# Designing a minibinder against a bacterial four-helix bundle

The target, a bacterial four-helix bundle protein, poses a problem of mixed chemistry: hydrophobic side chains lie among arginines, lysines and glutamates. Covering nonpolar surface is generally favorable, but stripping water from a neighboring charge is costly unless it finds a partner.

Target sequence: MKTAVRDYKELIAYQKSYELTILIYRLTETFPKEEIYGLTSQIRRAAVSIPSNIAEGFMRGAKEYAQFLKIALGSAAEVETQLSLSKDLGYCKSEDFITAQALTTEVLRLLASYIKRVNERLNTSKKNK

Starting binder, with 77 residues and three helices: GDDAKDAKAKEYAGLNKFWKSKDYKKFEKKAEKKRKKQKKKRKAAGEEDSMDTLPEEDKEEVKEMKRVFMKWLKRNQ

All structures and effects on binding here are computed, reflecting how a prediction model judges each interface, and none is measured. Each mutant is made from and compared with the reference, the best design so far. Binder residues are spelled out in full, while three-letter names belong to the target.

## Contacts across the three helices

The first mutant changes alanine 9 to valine, arginine 35 to phenylalanine and valine 62 to tyrosine, and it outperforms the start in silico. On helix 1, valine lies against the target's Glu95 and Ile98, where alanine made only glancing contact. On helix 2, phenylalanine removes a positive charge beside Arg117 and also covers Glu120 and Arg121. On helix 3, tyrosine keeps the contact with Ile12 and adds hydrogen bonds to Lys16 and Glu106. Any of these could contribute, and all three enter the reference.

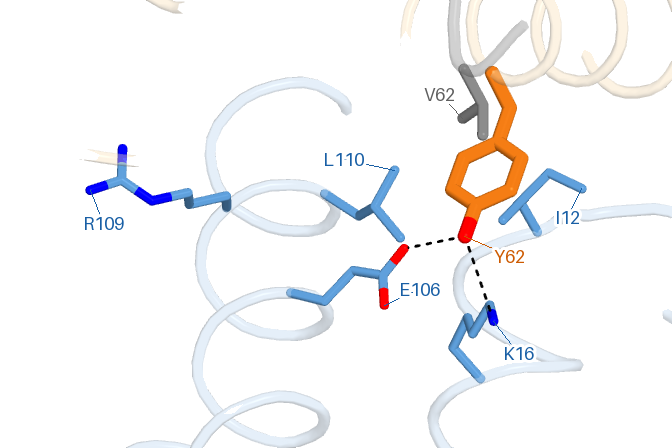
Valine 62 (gray) to tyrosine (orange), with target Ile12, Lys16 and Glu106 in blue. Dashes in these pictures mark polar contacts in a single prediction; the discussion ignores those that don't recur across predictions.

Changing tryptophan 19 to glutamate, arginine 42 to aspartate and aspartate 58 to glutamine makes binding less likely, by the model. The new acids form salt bridges with Arg109 and Arg121. These apparently fail to repay the loss of the tryptophan's packing against Thr105 and Glu106, or of the hydrogen bonds from position 58 to Tyr114 and the Ile12 backbone.

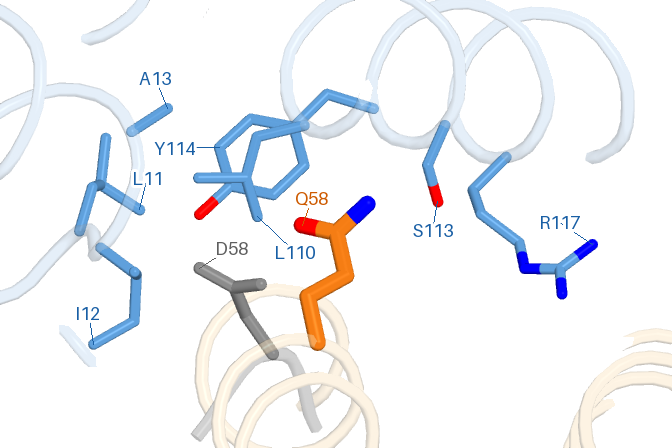
Aspartate 58 to glutamine, near target Ile12 and Tyr114.

With glutamate 32 to lysine and methionine 51 to isoleucine, the prediction is about unchanged. Isoleucine still meets Ala62 and Tyr65, trading Val118 for Arg121. Position 32 loses both a salt bridge to Lys116 and a repulsion from Glu120, which may cancel.

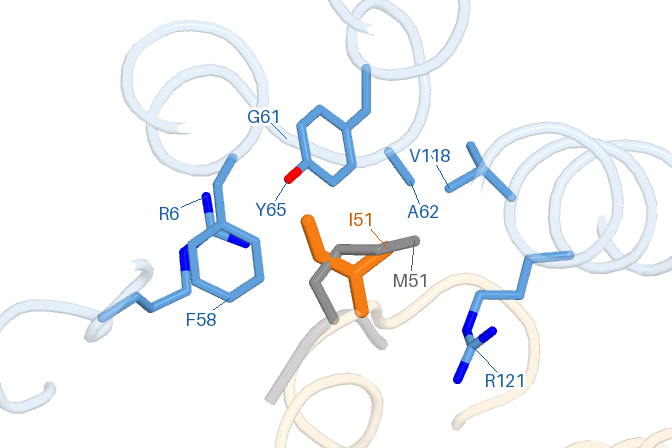
Methionine 51 to isoleucine, among target Ala62, Tyr65 and Val118.

A mutant combining valine 9 to alanine with tyrosine 62 to isoleucine underperforms badly in silico. The model cannot place the binder reliably, so no new contacts can be read. Alanine offers less surface to Glu95 and Ile98, and isoleucine has no hydroxyl for Lys16 and Glu106, so two patches may weaken together.

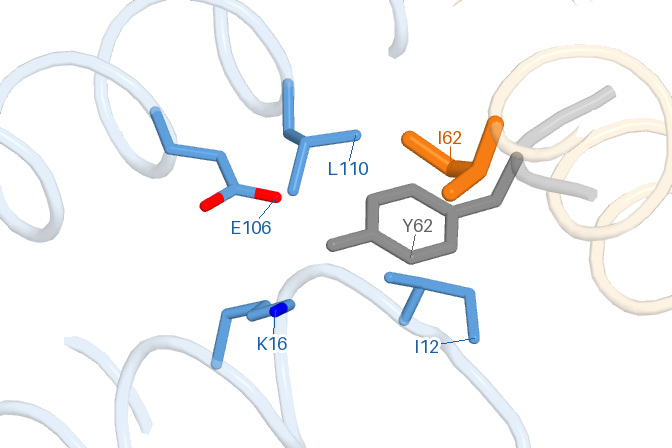
Tyrosine 62 to isoleucine, with target Ile12, Lys16 and Glu106.

The model finds binding far less likely after lysine 8 to valine, tyrosine 24 to glutamate and phenylalanine 35 to aspartate. No dependable arrangement emerges. Lysine 8 has no steady partner in the reference, but the two rings rest on Arg109 and Arg117. Acids may be poor replacements for that packing, despite their complementary charge.

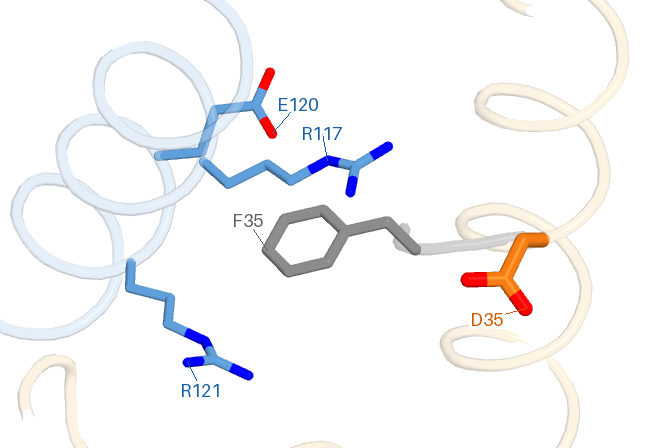
Phenylalanine 35 to aspartate, overlaid on the reference pose beside target Arg117, Glu120 and Arg121.

Pairing methionine 51 to leucine with tyrosine 62 to isoleucine underperforms in silico. Leucine retains the methionine's partners and adds Arg121. Isoleucine touches Ile12 and Leu110 but gives up both hydrogen bonds, making position 62 the likelier cause.

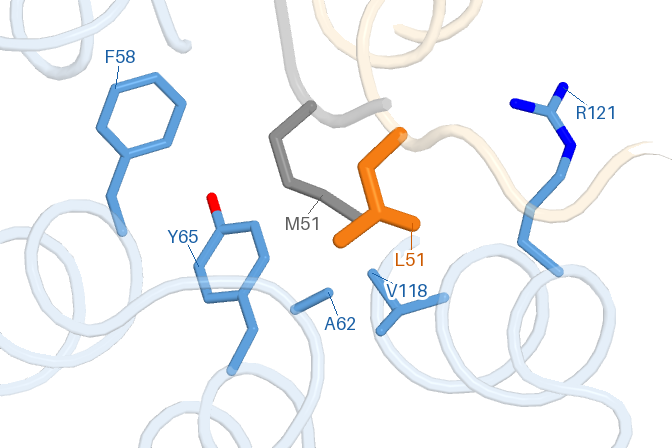
Methionine 51 to leucine, near target Ala62, Tyr65 and Val118.

## Along the target helix from Arg109 to Arg121

Glutamate 32 to aspartate, together with glutamate 57 to methionine, lowers the modelled likelihood of binding. The shorter acid bridges both Lys116 and Arg117, while methionine leaves Arg121 for Leu110 and Tyr114. Losing the salt bridge from glutamate 57 to Arg121 may be the cost, although aspartate 49 forms one instead.

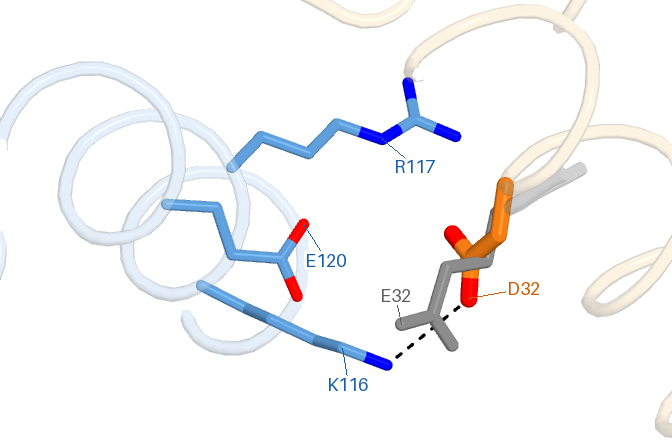
Glutamate 32 to aspartate, beside target Lys116, Arg117 and Glu120.

The mutant with alanine 31 to phenylalanine and leucine 54 to methionine roughly matches the reference in silico. The ring only grazes Arg117, as alanine does. Position 54 moves from Leu11 and Tyr65 to Arg117, seemingly an even trade.

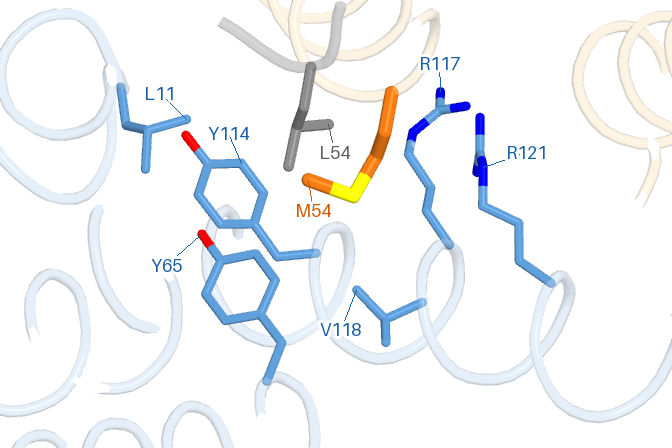
Leucine 54 to methionine, among target Leu11, Tyr65 and Arg117.

Changing glutamate 28 to aspartate and aspartate 58 to glutamate makes little computed difference. Position 28 hardly engages the target in either form. Glutamate 58 stays against Tyr114 without the aspartate's hydrogen bonds, suggesting that those bonds are dispensable.

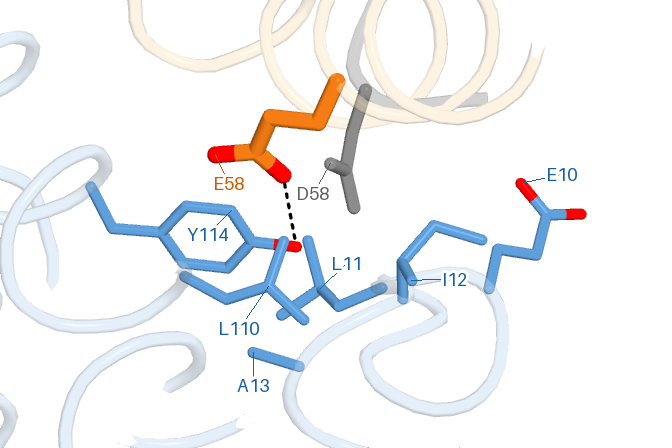
Aspartate 58 to glutamate, near target Ile12 and Tyr114.

After tyrosine 24 to methionine and lysine 36 to arginine, binding is about as likely, by the model. Neither residue at 36 finds a steady partner. Methionine only brushes Arg109, but a new salt bridge from glutamate 28 to that arginine may offset the missing ring.

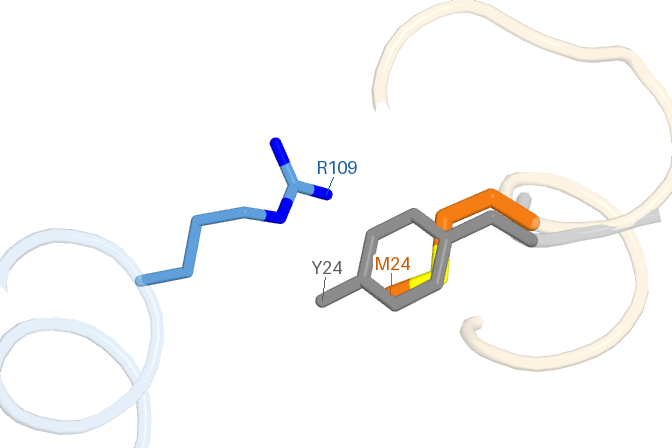
Tyrosine 24 to methionine, beside target Arg109.

## The surfaces around Ile12 and Arg117

Combining phenylalanine 35 to arginine with tyrosine 62 to isoleucine underperforms in silico. A positive charge returns beside Arg117, and isoleucine again offers only nonpolar contact with Ile12 and Leu110. Both repulsion and lost hydrogen bonds are plausible costs.

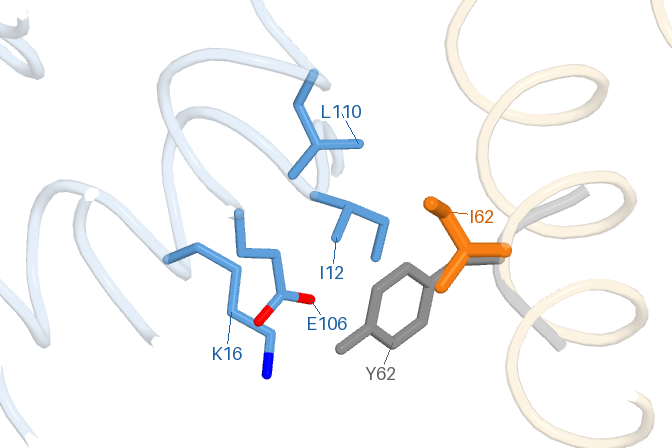
Tyrosine 62 to isoleucine, among target Ile12, Lys16, Glu106 and Leu110.

Arginine 42 to glutamate and aspartate 58 to tyrosine yield a mutant less likely to bind, by the model. The glutamate scarcely reaches Arg121. The new tyrosine lies against Leu110, Ser113 and Tyr114 and bonds to the Leu110 backbone, while tyrosine 62 loses its hydrogen bond to Lys16. The bulky ring may disturb its neighbor one turn along the helix.

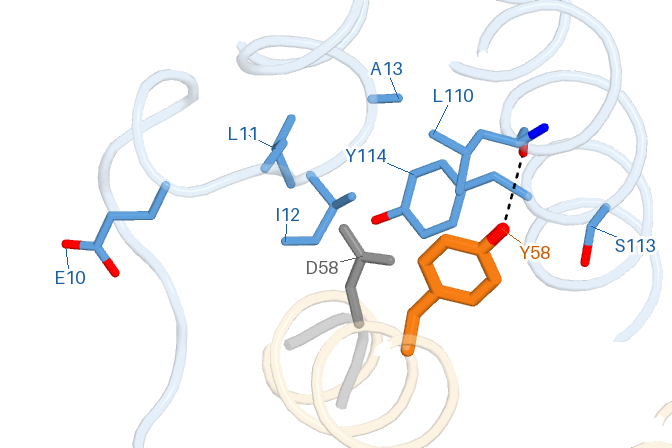
Aspartate 58 to tyrosine, near target Leu110, Ser113 and Tyr114.

The next mutant carries glutamate 32 to arginine, aspartate 58 to leucine and tyrosine 62 to phenylalanine, and it underperforms in silico. Arginine turns an attraction to Lys16 into a repulsion, and leucine exchanges hydrogen bonds for packing against Tyr114 and Arg117. Phenylalanine keeps the ring's contacts but lacks the hydroxyl. The three effects cannot be separated here.

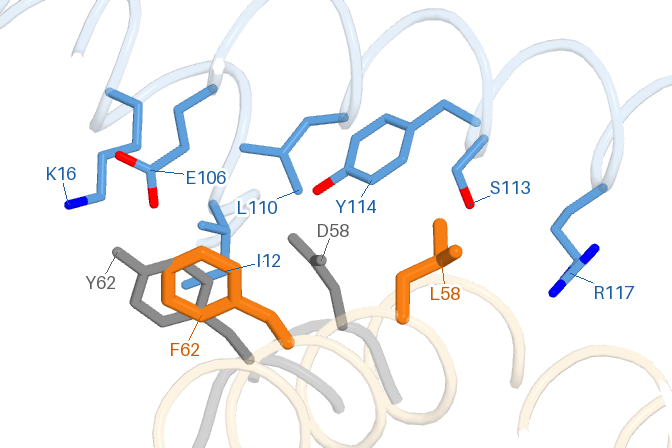
Tyrosine 62 to phenylalanine and aspartate 58 to leucine, with target Lys16, Glu106, Tyr114 and Arg117.

With glutamate 32 to proline and serine 50 to phenylalanine, predicted binding becomes far less likely. The model gives no trustworthy complex, so any explanation is tentative. Proline may disrupt helix 2, and a large ring may distort the loop where the backbone of serine 50 bonds to Arg121.

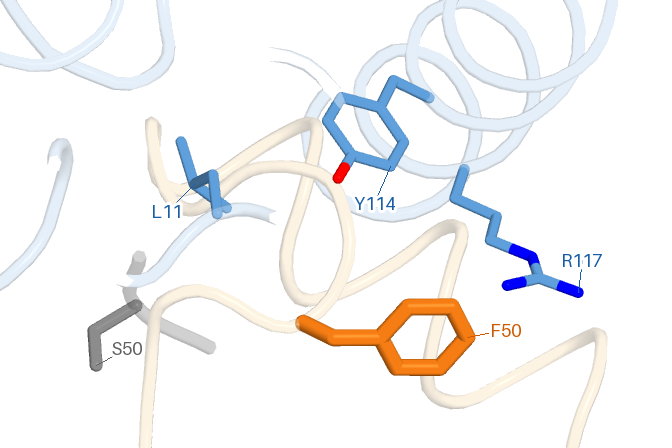
Serine 50 to phenylalanine, overlaid on the reference pose near target Leu11, Tyr114 and Arg117.

Substituting lysine 36 to phenylalanine and arginine 42 to glutamine leaves the mutant about level in silico. The ring gains contact with Glu120, and glutamine removes a like charge near Arg121. Both look helpful, so the contacts do not explain the flat result.

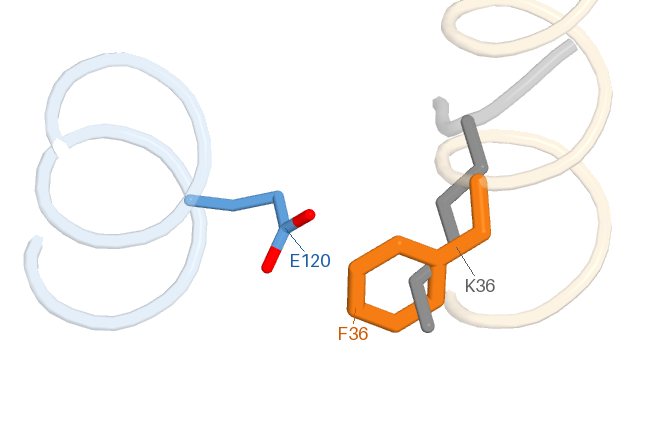
Lysine 36 to phenylalanine, beside target Glu120.

## Helices 1 and 3 and the interface rim

The model sees little change from valine 9 to alanine with aspartate 58 to proline. Alanine merely skims Thr99, while proline meets Ser113, Tyr114 and Arg117. The binder also shifts and gains contacts, including a salt bridge from arginine 42 to Glu120, which may mask local losses.

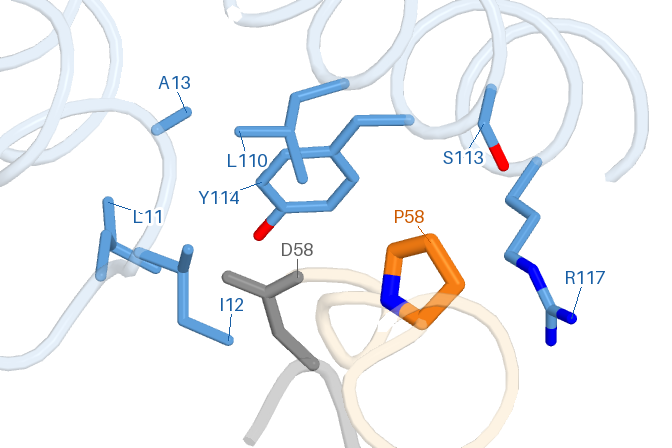
Aspartate 58 to proline, near target Ser113, Tyr114 and Arg117.

Lysine 20 to glutamate, paired with aspartate 58 to leucine, outperforms the reference in silico. Position 20, previously without a steady partner, forms a salt bridge with Arg109. Leucine rests against Tyr114 and Arg117, perhaps avoiding the cost of partly burying an acid. The same leucine appears in an earlier underperforming mutant, so it cannot be credited alone. Both substitutions are carried forward.

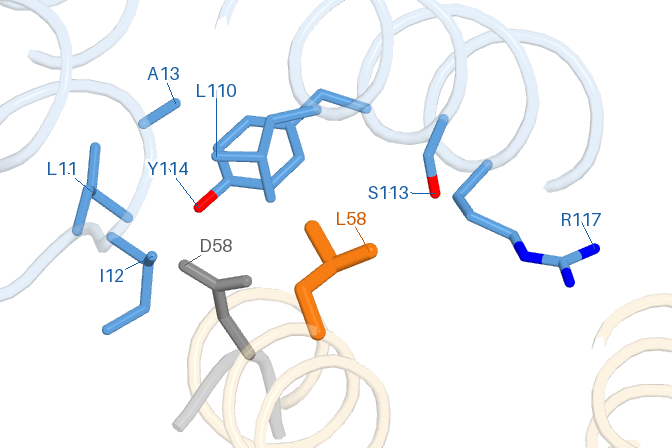
Aspartate 58 to leucine, with target Tyr114 and Arg117.

Changing asparagine 16 to leucine and proline 55 to phenylalanine makes binding more likely, by the model. Leucine gives up a hydrogen bond to Gln101 and packs against both Gln101 and Ala102. Where proline touches only Leu11, phenylalanine reaches Val5, Leu11, Phe58, Tyr65, Tyr114 and Val118. Filling this hydrophobic pocket is an attractive explanation, although neither substitution is tested alone. Both join the reference.

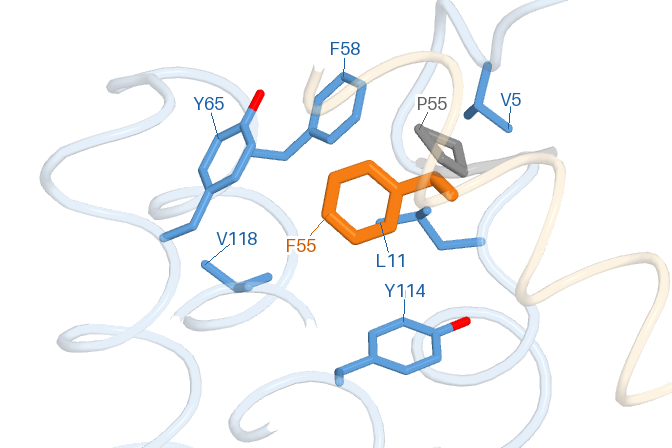
Proline 55 to phenylalanine, among target Val5, Leu11, Phe58, Tyr65, Tyr114 and Val118.

A mutant with aspartate 6 to alanine and lysine 41 to alanine performs much like the reference in silico. Neither position holds a steady contact before or after, which probably explains the result, and the reference stands.

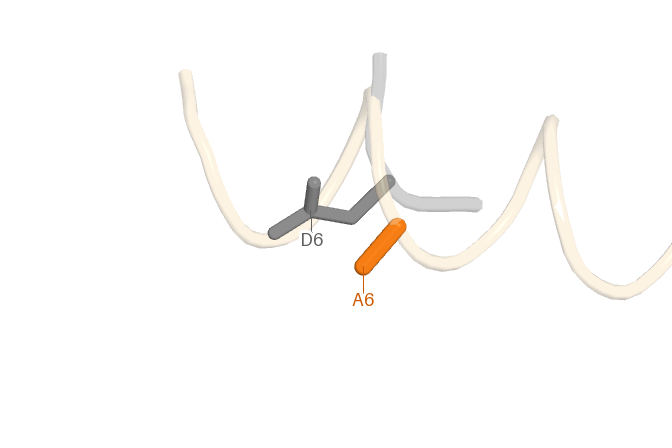
Aspartate 6 to alanine, with no target residue near enough to draw.

## What this target wants from a binder

The best design far outperforms the start in silico and has a confidently predicted interface. Its new residues are valine 9, leucine 16, glutamate 20, phenylalanine 35, phenylalanine 55, leucine 58 and tyrosine 62.

Final sequence: GDDAKDAKVKEYAGLLKFWESKDYKKFEKKAEKKFKKQKKKRKAAGEEDSMDTLFEELKEEYKEMKRVFMKWLKRNQ

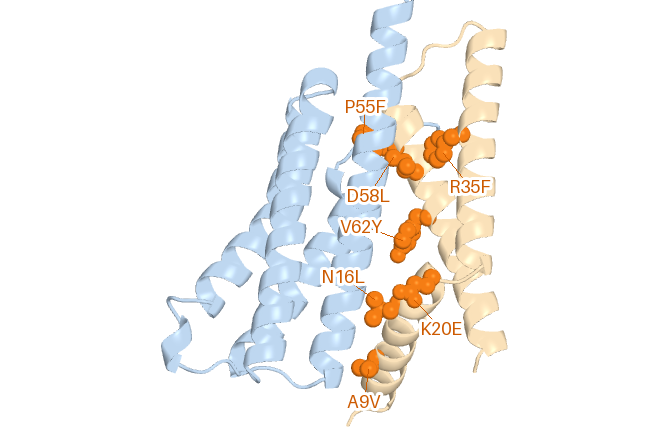
The final complex, with the target pale blue, the binder pale orange and the substituted side chains as orange spheres.

The predictions favor a hydrophobic face on helix 3, with an aromatic ring at 55 in the pocket around Tyr65 and Tyr114, flanked by methionine or leucine at 51, 54 and 58. At 62 they favor tyrosine, which covers Ile12 and hydrogen-bonds to Glu106. Arg121 takes polar partners from glutamate 57, threonine 53 and the backbone of serine 50.

On helix 1, the favored valine 9, tyrosine 12, leucine 16 and tryptophan 19 cover the stretch from Glu95 to Arg109. An acid at 20 may help, though its salt bridge does not persist in the final model. On helix 2, the predictions favor a ring at 35 against Arg117.

Since substitutions always come in groups, the cautions are inferences too. The predictions argue against trading the rings at 19 and 35 for charges, replacing tyrosine 62 or glutamate 57, putting proline in helix 2, or placing a bulky ring at 50 or 58.